An antibody approaching this site on the TfoX N-terminal domain-containing protein from Actinomycetota meets a chemically mixed surface. Methionines, valines and alanines lie among lysines, arginines and glycine-rich loops, so an interface has to accommodate nonpolar side chains, positive charges and exposed backbone together. All structures and changes in binding described here are computed, and none has been confirmed by measurement.

Target sequence: MAVAASGKGGLMVRVPPEDTAKLLDRAHVSPMVMGGRETRGWLRIDAEGVKTKRQLESWVSRGAGYARSLPPK

Starting antibody Fv: VH: QVQLVQSGAEVKKPGASVKVSCKASGYTFTDHNIHWVRQAPGQGLEWMGTIVPLIGMANYAQKFQGRVSMTRDTSTSTVYMELSSLRYEDTAVYYCARLYNPFGYDSDYSDDDKQDYWGQGTLVTVSS VL: QSVLTQPASVSGSPGQSITISCTGTSSDSDGYDLVSWYQQHPGKAPKLMIYENTKRPSGVSSRFSGSKSGNTASLTISGLQAEDEADYYCFSLDDDFDGVFGGGTKLTVL

Predicted starting complex, target first:
């Protein structure tokens, strides 16, 4: 899965772990947290970061592109 | 207040398809994922997959890959699950559910986000 | 897909405590494998009793508690009551958003 709803109007997006530091420098981007621990390879994009159609589609394309590059589990 | 209302029971023949609807109300439809879970008579719960209504993307359990499709219509706040190439063992009650969301810190979520909401279930019977 | 193994049945007398186990595979490590527990009475949809291994939703009795050690999660019900007789399922949603239910445990209150 490449993206998920955040429950607050934003998205969770799967990314290559090696890109995490670079992408975390962007506005409205924070680490995804699950049970109080940061989840490797996922980012939280708040509602402001995906409020336009262009922003939303950009993040979705990034997540979907990465997820398709991964081997099946 | 949060409600998930599913379409009625269905009887299908082997090889056919079934499409079950689940209409959500009482919350912002695009803020939460919807999961599909089935339960064959006398059997346990089986997770089928989830859909992200904001974008219309779905994740399916490996067992159902290639036979299941989950879609949504944001104008009606409705999600759909379609199961194709039906077999006798697909006879089950099918539930849609807004499950607890494990993402974020506790301070990010209300008590409503720490709850489950389940549809009433839809019996699908596959018989010749 | 991960497998969550539960005993098929457990039983206890009113007032006793019982524990239901849920054992995962080696792929459930590093805190990404948060376990929920569901109670299901016949003919009804499941009800969430425990989330994030140990937490109770509002309105769930403190007689229900959860724990996790290694790859085994546990649901403990203290002060058993007749209405606790139900099926219980563990569930995990991993960081790929893959979900899996345990096979279920029938609790009989004698």
């Amino acid at each position: 899965m490449a993206v998920a709803a955040s429950g607050k109007g934003g998205l969770m997006v799967r990314v290559p772990p090696e890109d995490t530091a670079k992408l975390l420098d962007r506005a409205h981007v924070s680490p995804m947290v699950m049970g109080g621990r940061e989840t490797r390879g996922w980012l939280r994009i708040d509602a402001e970061g995906v409020k336009t159609k262009r922003q939303l589609e950009s993040w979705v394309s990034r997540g979907a592109g990465y997820a398709r590059s991964l081997p099946p589990k | 207040q949060v409600q998930l209302v599913q379409s009625g029971a269905e009887v299908k023949k082997p090889g056919a398809s079934v499409k079950v609807s689940c209409k959500a109300s009482g919350y912002t439809f695009t803020d939460h994922n919807i999961h599909w879970v089935r339960q064959a008579p006398g059997q346990g719960l089986e997770w089928m997959g989830t859909i992200v209504p904001l974008i219309g993307m779905a994740n399916y359990a490996q067992k159902f890959q290639g036979r299941v499709s989950m879609t949504r219509d944001t104008s009606t706040s409705t999600v759909y699950m379609e199961l194709s190439s039906l077999r006798y063992e697909d006879t089950a009650v099918y539930y849609c559910a807004r499950l607890y969301n494990p993402f974020g810190y506790d301070s990010d979520y209300s008590d409503d986000d720490k709850q489950d909401y389940w549809g009433q279930g839809t019996l699908v019977t596959v018989s010749s | 897909q991960s497998v969550l193994t539960q005993p098929a049945s457990v039983s206890g007398s009113p007032g006793q405590s019982i524990t239901i186990s849920c054992t995962g595979t080696s792929s459930d490590s590093d805190g990404y494998d948060l376990v929920s527990w569901y109670q299901q009475h016949p003919g009804k949809a499941p009800k969430l009793m425990i989330y994030e291994n140990t937490k109770r939703p509002s309105g769930v009795s403190s007689r229900f508690s959860g724990s996790k050690s290694g790859n085994t999660a546990s649901l403990t019900i203290s002060g058993l009551q007749a209405e606790d007789e139900a099926d219980y399922y563990c569930f995990s949603l991993d960081d790929d958003f893959d979900g899996v239910f345990g096979g279920g445990t029938k609790l009989t209150v004698l």

Numbering runs sequentially along each chain. Antibody residues are marked heavy or light, and the incumbent is the best design so far.

## Trial 1: heavy G104H

The predicted effect of heavy G104H is to reduce binding. Heavy Gly104, in CDR-H3, has no steady contact with the target, and with histidine there the complex cannot be modelled confidently. The loop may need glycine's flexibility or small size, but the contacts offer no explanation.

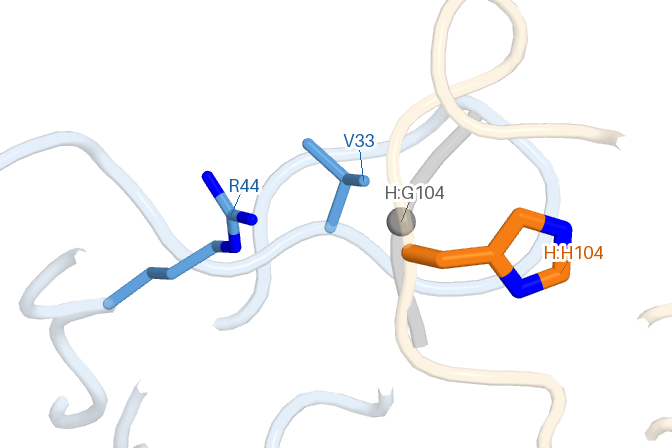
Heavy G104H near target Val33 and Arg44, with the old side chain gray, the new one orange and target residues blue. Throughout, dashed lines are the polar contacts of just the one model drawn; only those that persist from model to model count as bonds in the text.

## Trial 2: light L93G

Versus the incumbent, light L93G is predicted to bind worse. Light Leu93, in CDR-L3, only grazes target Met34, and the glycine variant has no reliable pose. So marginal a contact hardly explains the loss; leucine may instead support the loop's shape.

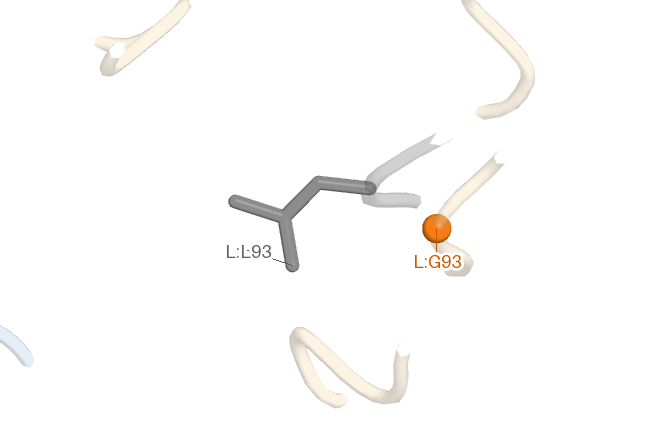
Light L93G, with no target residue close enough to be drawn.

## Trial 3: heavy I55A

Swapped into the incumbent, heavy I55A greatly boosts predicted binding and is carried forward. Heavy Ile55, in CDR-H2, rests against target Val3, Leu56 and Val60, whereas alanine merely brushes Val3, Leu11 and Val60.

The gains appear elsewhere. Heavy Val52 reaches target Val3, heavy Met57 reaches Val60, and light Asp96 forms a backbone-to-backbone hydrogen bond with Met1. Removing a branched side chain probably lets its neighbours settle closer.

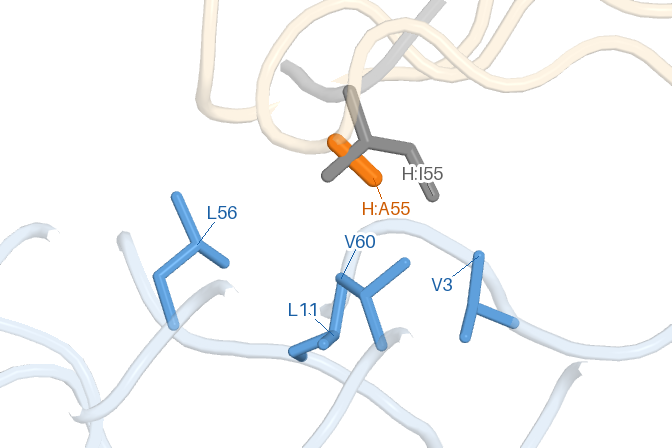
Heavy I55A beside target Val3, Leu11, Leu56 and Val60.

## Trial 4: heavy N59L

Heavy N59L makes the antibody a poorer binder in the prediction. Both asparagine and leucine lie against target Met1 at this CDR-H2 position. Heavy Pro102 gains a backbone hydrogen bond with target Gly35, but light Asp96 loses its bond to Met1, heavy Asn33 its packing on Ala5, and light Leu34 its packing on Gly35. Leucine seems to disturb the wider fit, and the incumbent stays.

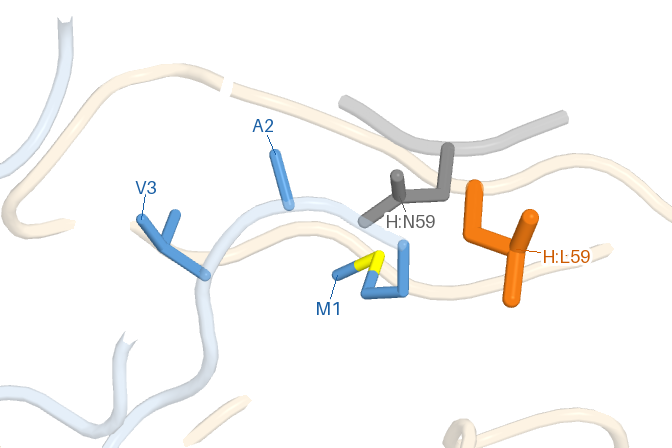
Heavy N59L beside target Met1, Ala2 and Val3.

## Trial 5: heavy A55V

What heavy A55V does, by computation, is weaken binding. Valine packs against target Leu56 and Val60 more firmly than alanine does, yet heavy Met57 loses Val3 and light Asp96 loses its backbone bond to Met1. Like isoleucine, valine appears to make its own contacts at its neighbours' expense, so alanine remains.

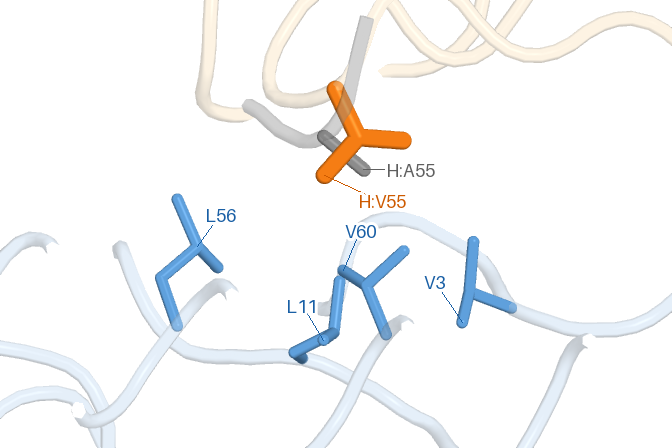
Heavy A55V beside target Val3, Leu11, Leu56 and Val60.

## Trial 6: heavy M57F

Against the incumbent, heavy M57F is expected to bind better, and it is kept. Heavy Met57, in CDR-H2, covers target Val3 and Val60; phenylalanine extends that coverage to Ala2 and Ala64. Its broad ring plausibly suits these small nonpolar residues, spanning the target's N-terminus and a helix.

Heavy Asn59 now hydrogen-bonds to the backbone of target Ala2 and Val3, and heavy Asn33 packs against Ala4, although light Phe97 loses Met1.

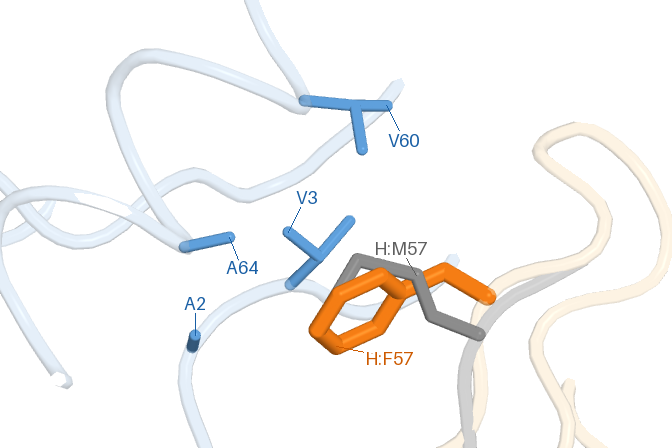
Heavy M57F beside target Ala2, Val3, Val60 and Ala64.

## Trial 7: heavy D113R

Introduced into the incumbent, heavy D113R impairs predicted binding. Heavy Asp113, in CDR-H3, forms a salt bridge with target Lys8, while arginine finds no lasting partner. A new hydrogen bond from heavy Tyr105 to target Ser30 apparently cannot make up for replacing an attractive charge with a like one.

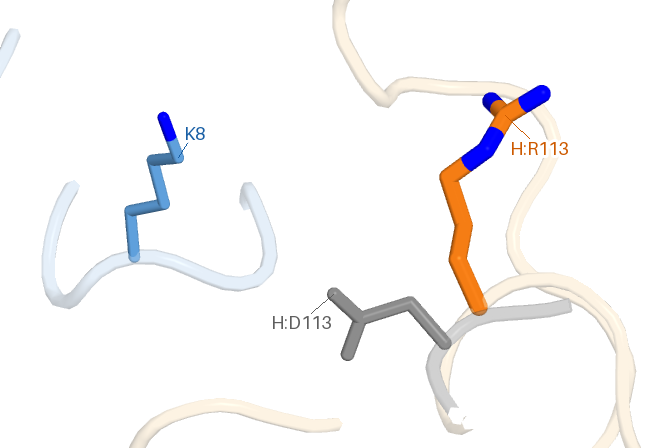
Heavy D113R beside target Lys8.

## Trial 8: heavy F57L

Heavy F57L leaves the antibody binding less well in the model. Leucine keeps target Val3 and Val60 but gives up Ala2 and Ala64. Heavy Asn59 loses its bonds to the target backbone and heavy Asn33 loses Ala4, while heavy Asp108 gains packing against Lys8. Leucine resembles methionine here, suggesting that nonpolar character is not enough without the ring's reach.

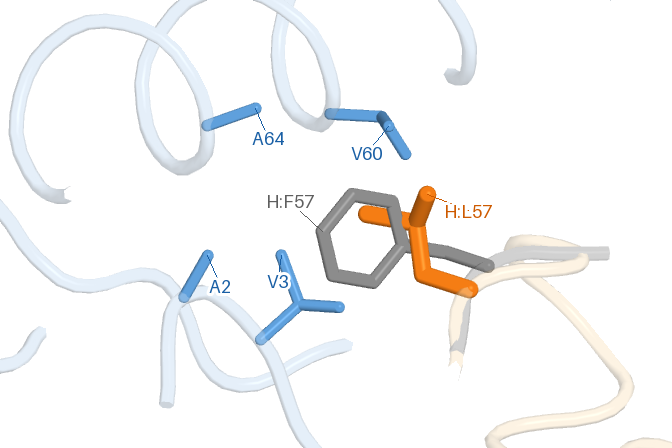
Heavy F57L beside target Ala2, Val3, Val60 and Ala64.

## Trial 9: light F97E

The computed effect of light F97E is a steep fall in binding. Light Phe97, in CDR-L3, sits against target Met34, Thr39 and Trp42, and the glutamate variant yields no trustworthy pose. A carboxylate in these largely nonpolar surroundings would probably give up water with little in return.

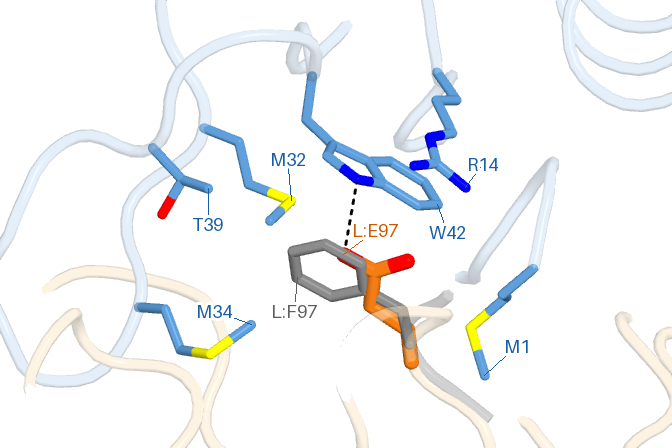
Light F97E amid target Met1, Arg14, Met32, Met34, Thr39 and Trp42.

## Trial 10: heavy N59L

Compared with the incumbent, which now carries heavy Phe57, heavy N59L is predicted to bind far worse. Leucine retains target Met1, but its side chain cannot reproduce asparagine's hydrogen bonds to the backbone of Ala2 and Val3. Heavy Asp31 also loses its backbone bond and packing with target Gly7, and heavy Asn33 loses Ala4. The penalty exceeds that of trial 4, plausibly because asparagine now has more to lose.

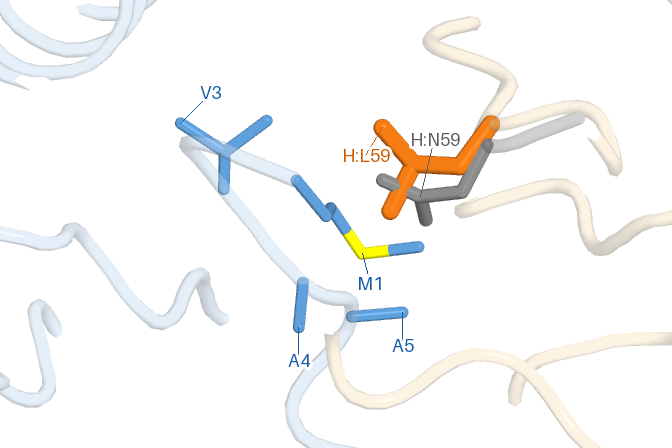
Heavy N59L near target Met1, Val3, Ala4 and Ala5, with the old binder laid onto the new pose.

## Trial 11: light F97M

Placed in the incumbent, light F97M improves predicted binding and is retained. Methionine keeps target Met34 and Trp42 and exchanges Thr39 for Met1. Unlike glutamate it is nonpolar, and it may fit among these residues more easily than a rigid ring. The gain comes although heavy Asn101 loses a hydrogen bond to the backbone of target Ala5 and heavy Tyr105 loses Val33.

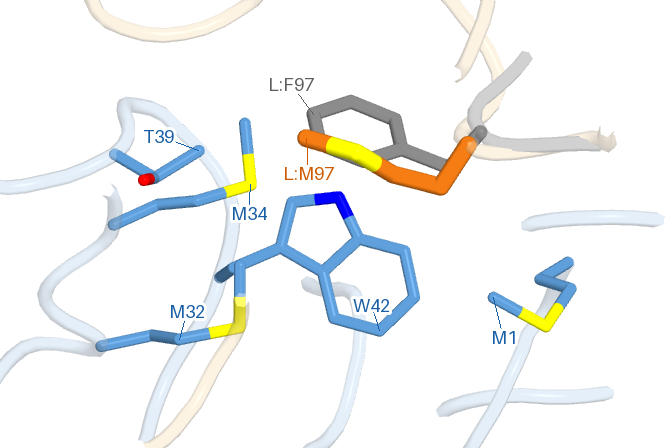
Light F97M amid target Met1, Met32, Met34, Thr39 and Trp42.

## Trial 12: heavy F57Q

Heavy F57Q makes the antibody a much weaker predicted binder. Of target Ala2, Val3, Val60 and Ala64, glutamine holds only Val3. Heavy Asn33 loses Ala4 and light Asp98 loses a bond to the Met1 backbone, although heavy His32 gains Gly7 and heavy Asn101 regains Ala5. A polar amide seems even less suited to this patch than leucine, and phenylalanine stays.

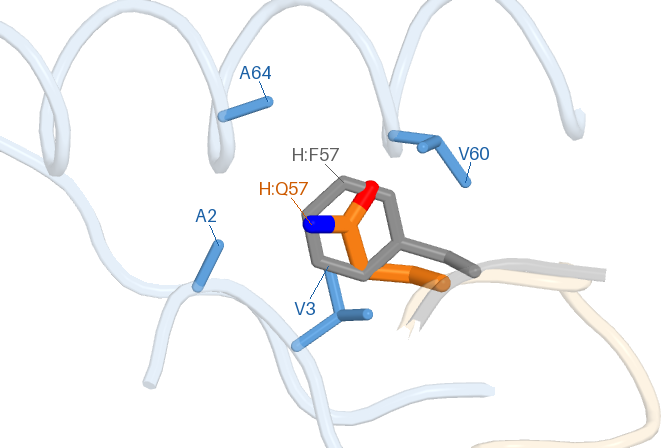
Heavy F57Q beside target Ala2, Val3, Val60 and Ala64.

## Trial 13: light S29A

What light S29A does in the model is strengthen binding, and it joins the incumbent. Light Ser29, in CDR-L1, hydrogen-bonds to target Arg37; alanine packs against that residue instead. Heavy Asn101 recovers its bond to the Ala5 backbone, and heavy Tyr105 returns to Val33. An exposed hydrogen bond competes with water, so this one may be worth less than a snug methyl contact.

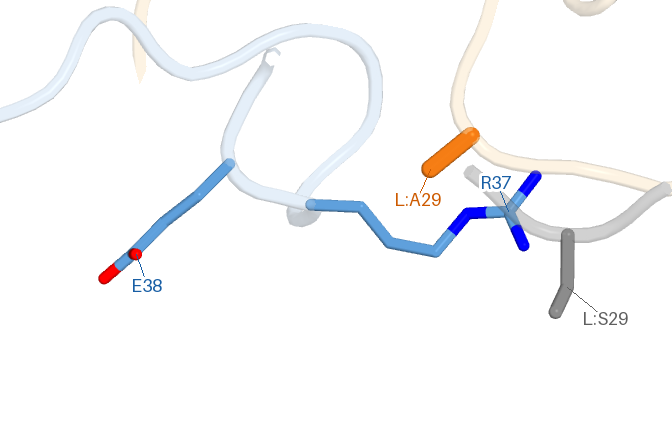
Light S29A near target Arg37 and Glu38, with the old binder laid onto the new pose.

## Trial 14: light D96K

Versus the incumbent, light D96K is expected to bind far worse. Light Asp96, in CDR-L3, forms salt bridges with target Arg14 and Lys73. Lysine keeps the backbone bond to Met1 and the packing against Lys73, but both bridges disappear. Target Arg37 also loses its contact with light Ala29 and its salt bridge with light Asp33. Repulsion from the basic cluster is the likely cause.

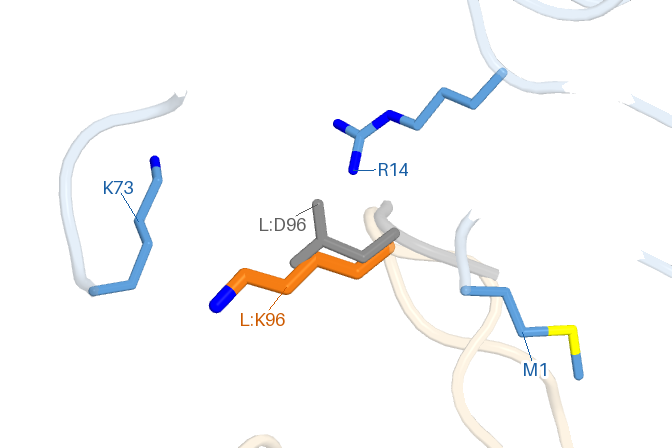
Light D96K beside target Met1, Arg14 and Lys73.

## Trial 15: light E52D

Swapped into the incumbent, light E52D leaves predicted binding about the same and is not adopted. Light Glu52, in CDR-L2, just skims target Gly35, and the shorter aspartate makes no steady contact. Light Ala29 also loses target Arg37, with no evident cost. Side-chain length seems to matter little at this peripheral position.

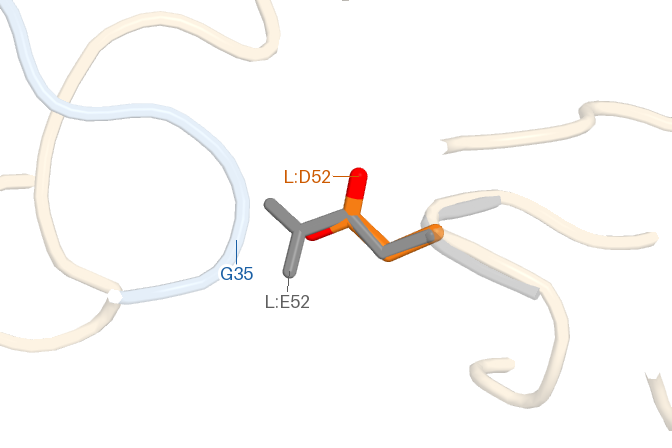
Light E52D near target Gly35.

## The resulting design

The best design carries heavy I55A and M57F with light F97M and S29A. It is predicted to bind far better than the starting antibody, and its interface is modelled with confidence.

Final sequence: VH: QVQLVQSGAEVKKPGASVKVSCKASGYTFTDHNIHWVRQAPGQGLEWMGTIVPLAGFANYAQKFQGRVSMTRDTSTSTVYMELSSLRYEDTAVYYCARLYNPFGYDSDYSDDDKQDYWGQGTLVTVSS VL: QSVLTQPASVSGSPGQSITISCTGTSSDADGYDLVSWYQQHPGKAPKLMIYENTKRPSGVSSRFSGSKSGNTASLTISGLQAEDEADYYCFSLDDDMDGVFGGGTKLTVL

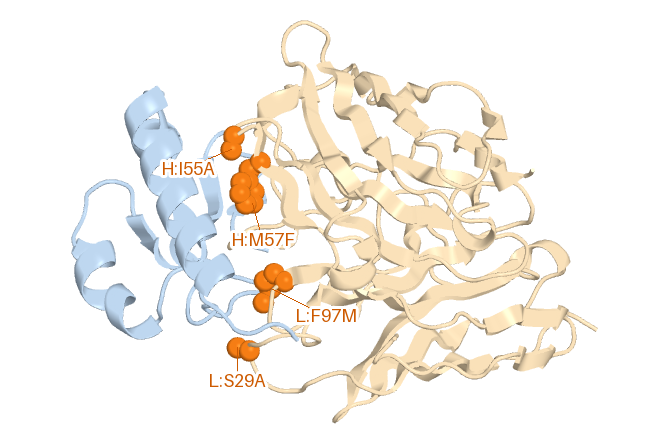
The whole final complex, with the target pale blue, the binder pale orange and side chains that differ from the start as orange spheres.

## What this target wants

The predictions favor nonpolar side chains of carefully matched size. Heavy position 57 does best with an aromatic ring across target Ala2, Val3, Val60 and Ala64, and heavy 55 with a small alanine. Light 97 prefers flexible methionine against target Met1, Met34 and Trp42, and light 29 prefers alanine beside Arg37. Heavy Phe103, never varied, covers the methionine-rich surface around target Met12, Met32 and Met34.

They also favor polar partners for backbone and charge: heavy Asn59 for the backbone of target Ala2 and Val3, heavy Asp113 for Lys8, and light Asp96 for Arg14 and Lys73. Heavy Gly104 and light Leu93 are best left alone.

The changes to avoid, by these predictions, are positive charge opposite the target's basic residues, branched bulk at heavy 55, leucine at heavy 59, and polar or charged side chains at heavy 57 and light 97.